A binder at this site faces a mixed surface. Lysines and acidic side chains lie among leucines, a methionine and an isoleucine, spread over short helices and the loops between them, so covering the nonpolar patches also means accommodating the charges beside them. The target is a helix-turn-helix transcriptional regulator from Chryseobacterium, possibly just one domain of it, and the binder is a 122-residue nanobody.

Target sequence: KMIQEKLRTLRKQKKMSQETMAKILSTDTSSYSRKENGKSKIHDDEWEKLAKALEVSVDDIKESEFSGNCSQ

Starting nanobody: QVQLQESGGGLVQPGGSLRLSCSASGSISGIFAMGWYRQALGKQRELVANIFTGGITDYIDSVKGRFTISRDNAKNMVYLQMNSLKPEDTAVYFCNALPVPKRVTEIVSDYWGQGTQVTVSS

Structure prediction before any mutation:
């Protein structure tokens, strides 16, 4: 699991709260916060929903597999 | 360039209602979000409500159930219906528009109105 730095940065740039992102995923704010902080998985369908709401591509918000943002 | 103009502020008794309007003009295509911020005397400007593309809304907790943001895309208007007003709601209210960036990594500046005073006297 990876800290979602690209997602967090873009969400803040677009002035979206974690509560709004949770609404997009039909979940609660604490569950979204865990996803953004890398403590729970973001599934493929969730990536598509987030990308659509932010009006970007999934590649703009999803960390690459070789990213150094993974915690041990 | 986008120009924003607020209206509808004024003096009201506690428990009363006001409706703020914000007219957007200029190059208004490409606006991702519009919203209302407020600044009380001696405090930092704070978000009150946003409405995003697709109609999703967001509010700070202190106004939930009392304030309603809405948008009329045909008229390029955003509204803030404020009910059950409290002295704590006294502030200058600013309309804000956030453009869609030209590139994902672009840092874009918001557009701001001049503000409209809301005073809830007690």
């Amino acid at each position: 699991k990876m800290i979602q730095e690209k997602l967090r940065t873009l969400r803040k740039q677009k002035k979206m709260s974690q509560e709004t992102m949770a609404k997009i995923l039909s979940t609660d704010t604490s569950s979204y916060s865990r996803k953004e902080n890398g403590k729970s998985k973001i599934h493929d369908d969730e990536w598509e929903k987030l990308a659509k709401a932010l009006e970007v591509s999934v590649d703009d918000i999803k960390e690459s597999e070789f990213s150094g943002n993974c915690s041990q | 360039q986008v120009q924003l103009q607020e209206s509808g502020g004024g003096l009201v008794q506690p428990g009363g209602s006001l409706r703020l309007s914000c007219s957007a003009s200029g190059s208004i295509s490409g606006i991702f979000a519009m919203g209302w911020y407020r600044q009380a005397l001696g405090k930092q400007r704070e978000l009150v409500a946003n409405i995003f593309t697709g109609g999703i809304t967001d509010y700070i907790d202190s106004v939930k159930g009392r304030f309603t943001i809405s948008r009329d895309n045909a008229k390029n208007m955003v509204y803030l219906q404020m009910n059950s007003l409290k002295p704590e709601d006294t502030a200058v209210y600013f309309c804000n528009a956030l453009p869609v960036p030209k590139r994902v990594t672009e840092i874009v500046s918001d557009y701001w109105g001049q503000g409209t005073q809301v005073t809830v006297s007690s």

All structures and binding effects described here are computed, and however plausible, none has been measured. Residues are numbered sequentially along each chain, not by an antibody scheme. Each design mutates the parent, meaning the best design so far.

At the start, F32 in the binder's CDR1 lies against the target's K14, M16, L54 and E55. CDR2 covers the target from K15 to I24, while CDR3 reaches its L10, K14, K15 and D60. Two salt bridges join binder K64 to target E19 and binder D110 to target K15.

## Design 1: L98D

The complex bearing L98D is likely looser than with the parent. L98, in CDR3, rests against the target's K14 and K15, and the variant cannot be placed with confidence. Aspartate might seem a natural partner for lysines, but their long hydrocarbon stems may be what the leucine uses. The parent stays.

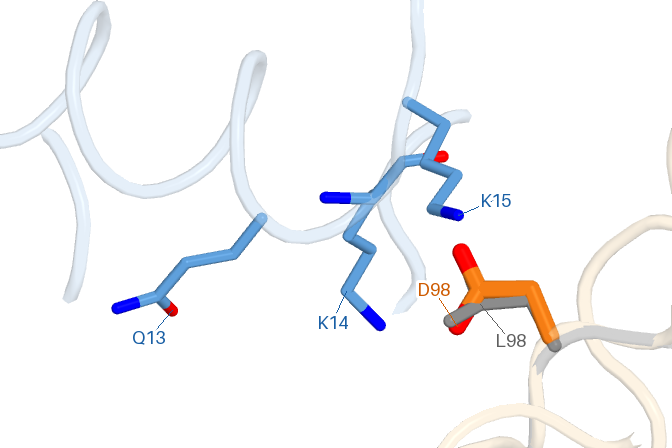
L98D beside target Q13, K14 and K15, with the variant laid onto the parent's pose; the old side chain is gray, the new one orange and the target's residues blue. Only one of the repeated predictions is pictured each time, with dashes for its possible hydrogen bonds; a bond that most other predictions lack is treated as absent in the text.

## Design 2: F32S and L98R

Probably, F32S with L98R leaves the binder holding the target less tightly, and the pair is dropped. Serine removes the CDR1 ring that touches target K14, M16, L54 and E55, while arginine brings positive charge toward target K14 and K15. Either could hurt, and no reliable pose emerges to suggest which.

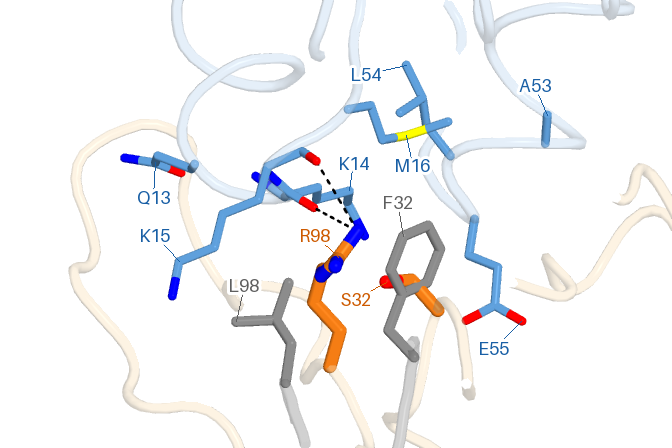
F32S and L98R with target Q13 to M16 and A53 to E55.

## Design 3: Y59W

The Y59W substitution is predicted to be about neutral for affinity. Neither ring at this CDR2 position keeps a steady contact with the target, so the larger one apparently has nothing to cover. Binder D110 gains some packing against target K15 without evident benefit, and the parent keeps Y59.

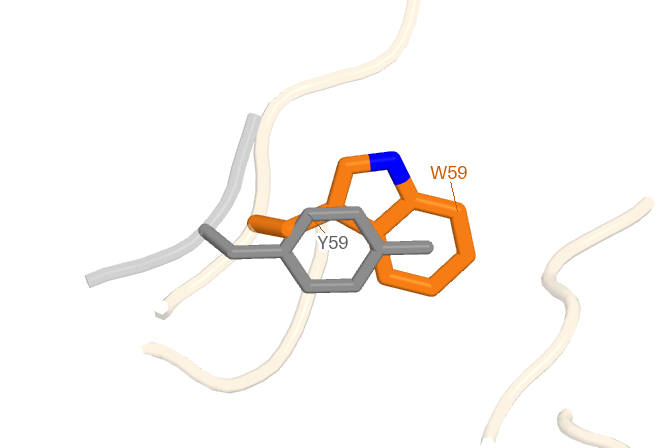
Y59W, with no target residue close enough to be drawn.

## Design 4: A33T and V104I

In the A33T and V104I variant, the modelled bond with the target is stronger than in the parent. In CDR1, A33 has no lasting contact, whereas threonine hydrogen-bonds to the backbone of target K14. In CDR3, V104 touches target L10 and D60; isoleucine instead lies against K6 and L10 and makes a backbone hydrogen bond to Q13. Both the hydroxyl and the extra carbon could help, and this design cannot separate them. Both mutations enter the new parent.

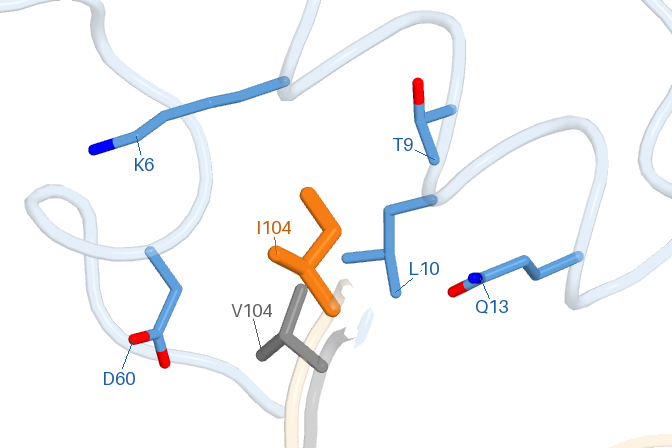
V104I near target K6, T9, L10, Q13 and D60, with the old binder laid onto the new pose.

## Design 5: T57I and I104L

T57I with I104L is likely a large setback. In the parent, T57 of CDR2 only grazes target T20, while I104 engages target K6, L10 and Q13. The variant has no dependable pose. Losing the threonine hydroxyl or moving the branch point at 104 could be responsible, so neither is blamed alone, and neither is kept.

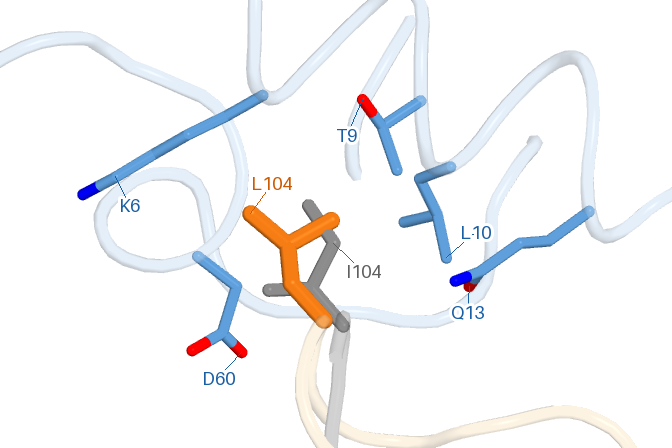
I104L with target K6, T9, L10, Q13 and D60.

## Design 6: F32R

The complex bearing F32R is likely far looser than with the parent, and its geometry is uncertain. The phenylalanine covers target M16 and L54, between K14 and E55. Arginine could in principle pair with that glutamate, but a flexible, charged chain is probably a poor cover for the nonpolar residues in the middle. F32 stays.

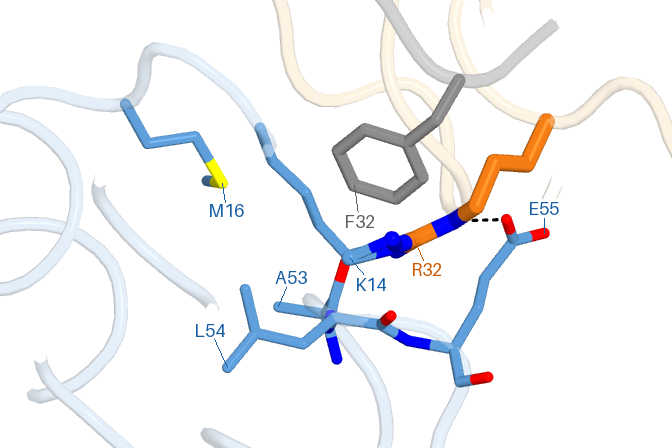
F32R among target K14, M16, A53, L54 and E55.

## Design 7: V100G

Probably, V100G leaves the binder gripping the target more tightly. Valine and glycine alike only brush target K14 from this CDR3 position. The gain appears next door, where binder P101 now meets target Q13 and forms a backbone hydrogen bond with K14. Glycine's small size or backbone freedom may let the loop settle closer. This design becomes the parent.

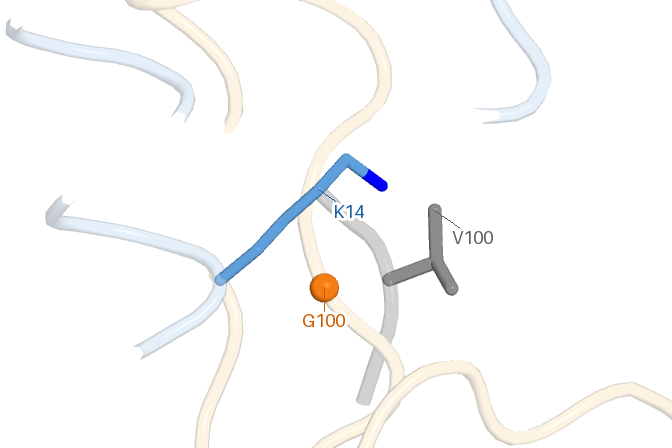
V100G next to target K14.

## Design 8: G100W

The G100W substitution is predicted to reduce affinity sharply. Tryptophan makes fuller contact than glycine, reaching target K14 and V56, and binder Y37 gains a hydrogen bond to target K15. However, binder P101 loses its backbone bond to target K14, and binder F52 parts from target T20. Bulk here seems to disturb the seating of the loop by more than its own contacts repay. G100 is retained.

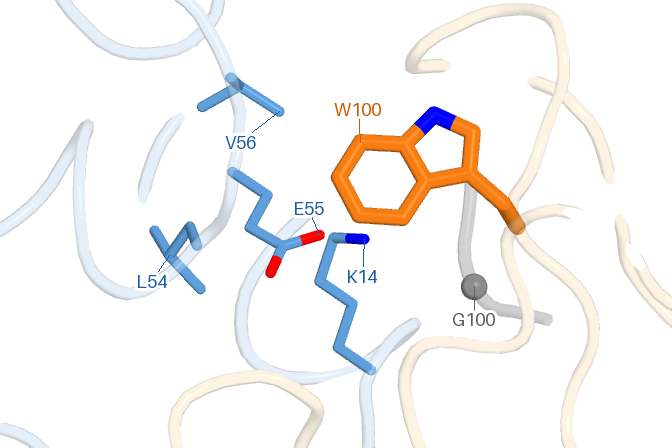
G100W with target K14, L54, E55 and V56.

## Design 9: K102I

In the K102I variant, the computed bond with the target is much weaker than in the parent. This CDR3 lysine has only glancing contact with target L10, E55, V56 and D60. Isoleucine lies against target Q13, and binder N96 gains a hydrogen bond to target K15, but three binder contacts disappear: F32 with A53, F52 with T20, and the P101 backbone bond with K14. The lysine's charge may help position the loop near the two acidic residues even without a salt bridge. K102 stays.

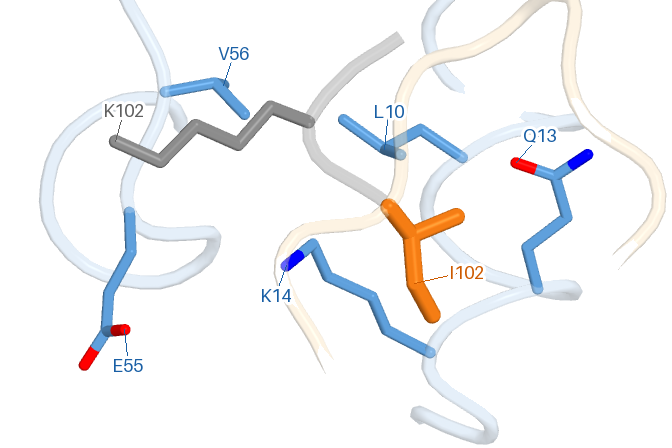
K102I with target L10, Q13, K14, E55 and V56.

## Design 10: F52L

F52L is likely a major setback. The CDR2 ring spans target K15, M16 and T20, and with leucine the complex has no trustworthy arrangement. Leucine is also hydrophobic, which suggests that the breadth or flatness of the ring matters here. The parent is unchanged.

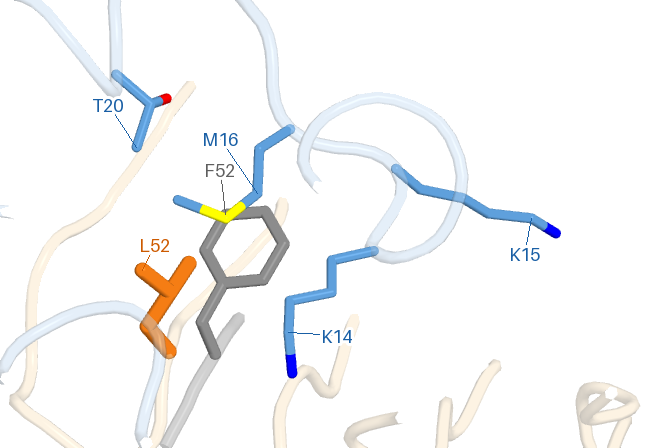
F52L beside target K14, K15, M16 and T20.

## Design 11: F32I

The complex bearing F32I is likely much looser than with the parent. By now F32 touches target A53 as well as K14, M16, L54 and E55. Isoleucine keeps the position nonpolar, yet gives no well-defined binding mode. A shorter, branched side chain probably cannot span this patch, and the mutation is discarded.

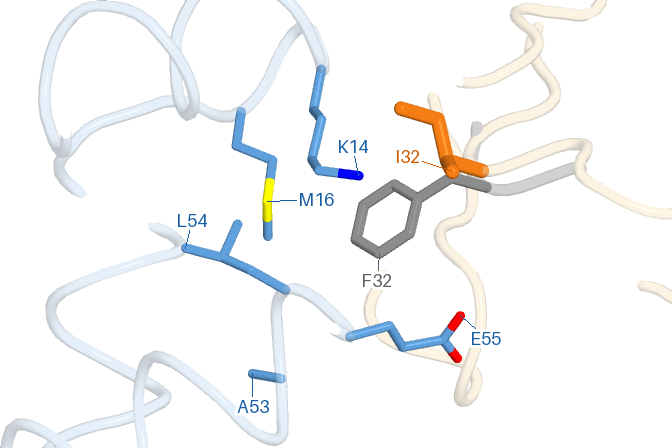
F32I near target K14, M16, A53, L54 and E55, with the variant laid onto the parent's pose.

## Design 12: T33A

Probably, T33A leaves the binder holding the target far less tightly. Restoring alanine removes the hydrogen bond to the backbone of target K14, and the binder's F32 and F52 lose touch with target A53 and T20, respectively. This isolates one half of design 4: in the current parent the threonine matters, perhaps by steadying both rings. The separate worth of I104 remains unknown. T33 is kept.

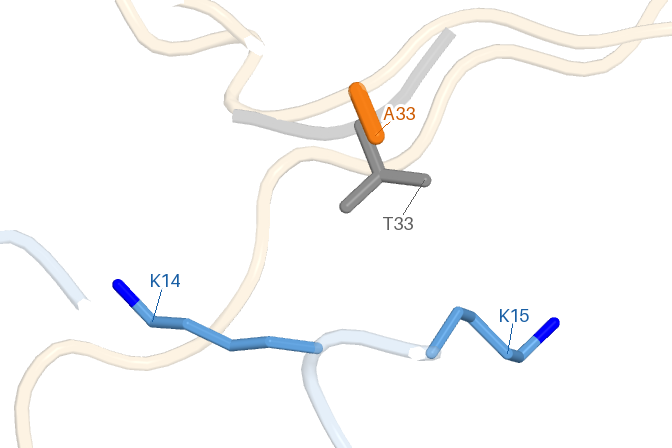
T33A beside target K14 and K15.

## Design 13: N50Y and P101W

Together, the N50Y and P101W substitutions are expected to reduce affinity greatly. N50 in CDR2 hydrogen-bonds to the backbone of target K15, while P101 in CDR3 contacts target L10 and Q13 and makes its backbone bond to K14. Large rings could crowd either close approach, but the variant's pose is unresolved and the two effects cannot be separated. Both are left out.

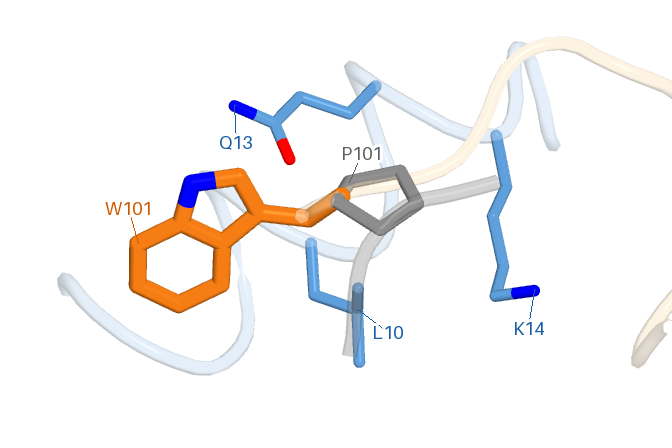
P101W with target L10, Q13 and K14.

## Design 14: I56W

In the I56W variant, the predicted bond with the target is stronger than in the parent. Isoleucine at this CDR2 position touches only target I24, whereas tryptophan extends over T20, K23 and I24. Binder T57 gains a backbone hydrogen bond to target T20, and binder D58 bonds to the backbone of target S17 and no longer sits close to the like-charged E19. Binder F52 gives up its contact with T20. The broad ring appears to suit this helix face and to seat the neighboring residues better. W56 is carried forward.

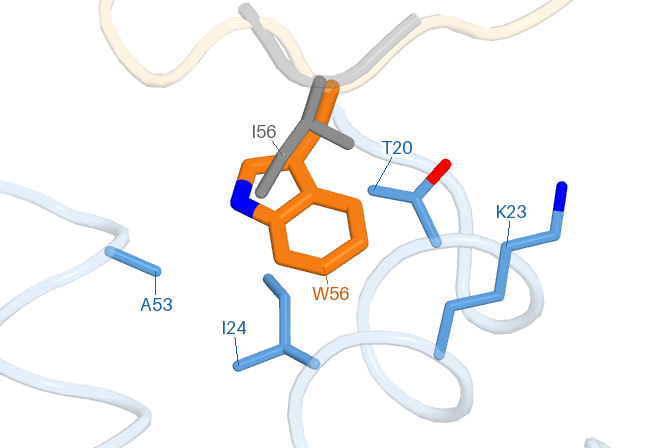
I56W against target T20, K23, I24 and A53.

## Design 15: R103K

R103K is likely a wash. The CDR3 arginine makes only slight contact with target L10, Q13 and D60, while lysine forms a salt bridge with D60. Both carry a positive charge, and an ion pair may gain little once it pays for shedding water. The parent keeps R103.

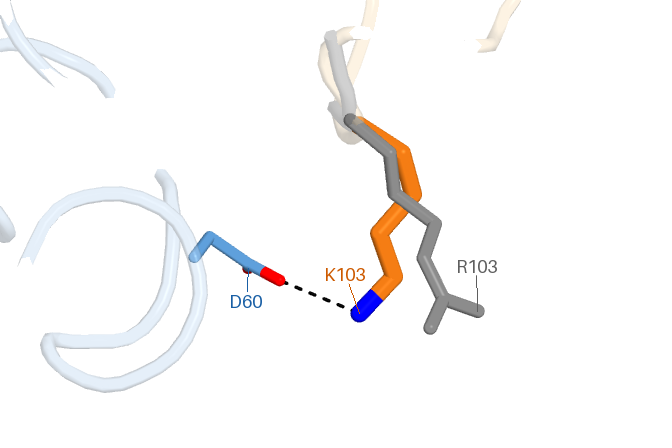
R103K near target D60.

## Design 16: F32N

The complex bearing F32N is likely far looser than with the parent. A small polar amide replaces the ring lying across target K14, M16 and A53 to E55, and no convincing pose results. Together with arginine and isoleucine, this points to a need for both nonpolar character and ring shape. F32 remains.

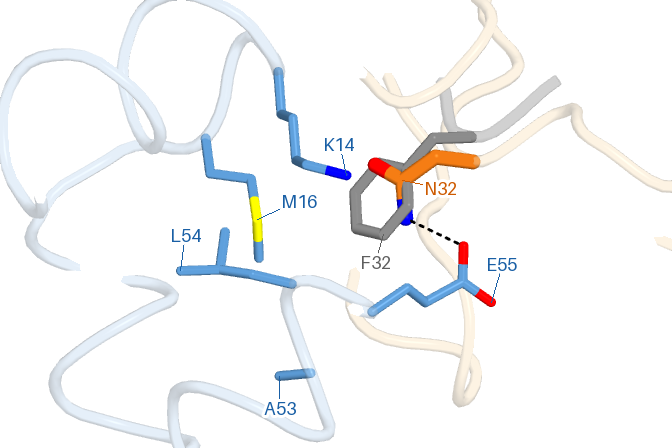
F32N among target K14, M16, A53, L54 and E55.

## Design 17: W56Y

Probably, W56Y leaves the binder attached about as tightly. Tyrosine keeps the contacts with target T20 and I24 but not K23. Meanwhile binder F52 regains target T20, and binder T53 comes up against target E55, which may offset the loss. Either aromatic seems to serve, and the parent keeps W56.

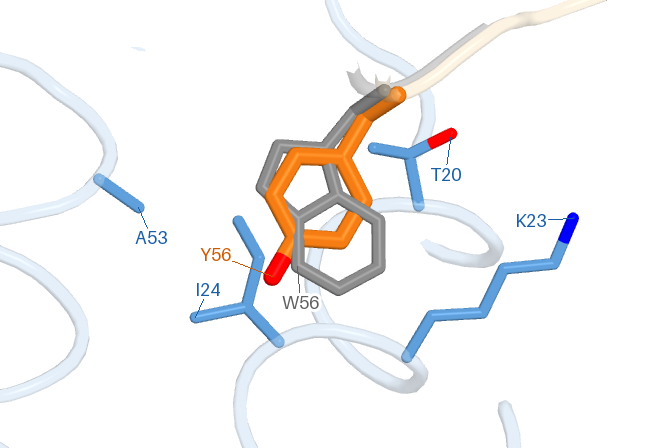
W56Y against target T20, K23, I24 and A53.

## Design 18: G30S and D58E

The G30S and D58E substitutions together are predicted to reduce affinity. Position 30 in CDR1 has no persistent target contact before or after. In CDR2, glutamate preserves aspartate's hydrogen bonds to target S17 and T20 and adds packing against T20, but binder T57 loses its backbone bond to T20 and binder K64 its salt bridge with target E19. The longer acid may displace its neighbors, though an indirect effect of serine cannot be excluded. Neither is adopted.

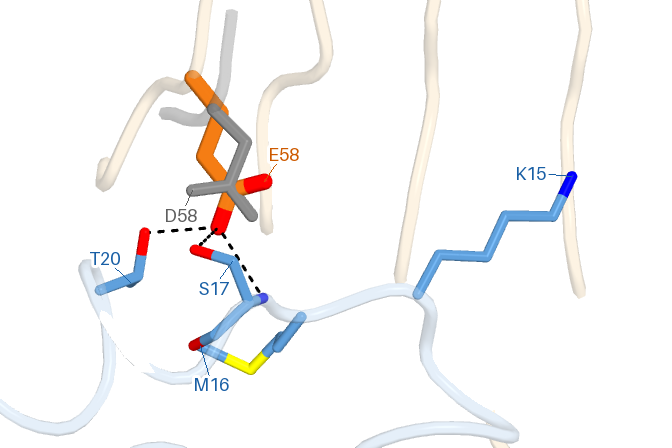
D58E with target K15, M16, S17 and T20.

## The resulting nanobody

The best overall is design 14, which carries A33T, I56W, V100G and V104I. It is predicted to bind far better than the starting nanobody, with moderate confidence in the modelled interface.

Final sequence: QVQLQESGGGLVQPGGSLRLSCSASGSISGIFTMGWYRQALGKQRELVANIFTGGWTDYIDSVKGRFTISRDNAKNMVYLQMNSLKPEDTAVYFCNALPGPKRITEIVSDYWGQGTQVTVSS

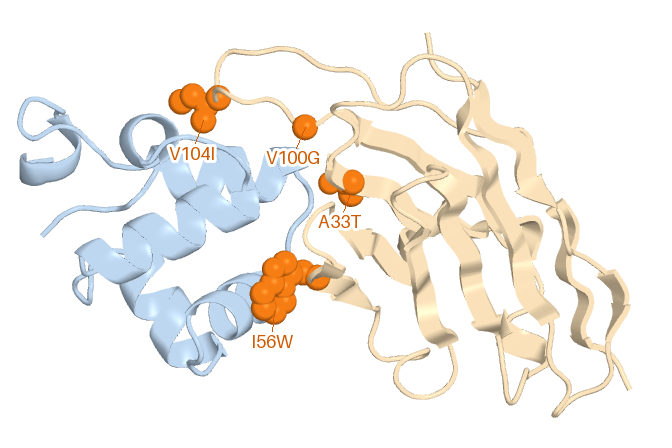
The whole final complex, with the target pale blue, the binder pale orange and the side chains that differ from the start shown as orange spheres.

## What this target wants

The predictions favor three aromatic rings on the binder: phenylalanine at 32 over the target's M16 and L54 patch, phenylalanine at 52 against its K15 and M16, and tryptophan or tyrosine at 56 along its T20 to I24 helix face. They also favor a close approach to the target's backbone around K14, with threonine at 33 supplying a hydrogen bond and glycine at 100 apparently letting P101 make another.

Around this core, the preferred model keeps binder L98 against the target's K14 and K15, I104 along its K6 to Q13 helix, and K102 near its E55 and D60. Polar links run from binder T53 to target E55, from T57 to T20, from D58 to S17 and T20, from K64 to E19, and from Y37 and D110 to K15, though none of these is tested alone. Positions 59 and 103 tolerate the conservative swaps tried.

The predictions argue against giving up the rings at 32 and 52, removing the hydroxyl at 33, adding bulk at 100, placing aspartate at 98 or replacing lysine 102 with isoleucine. A new local contact is not enough in itself: the favored mutations are those that also let the surrounding loops sit well against the target.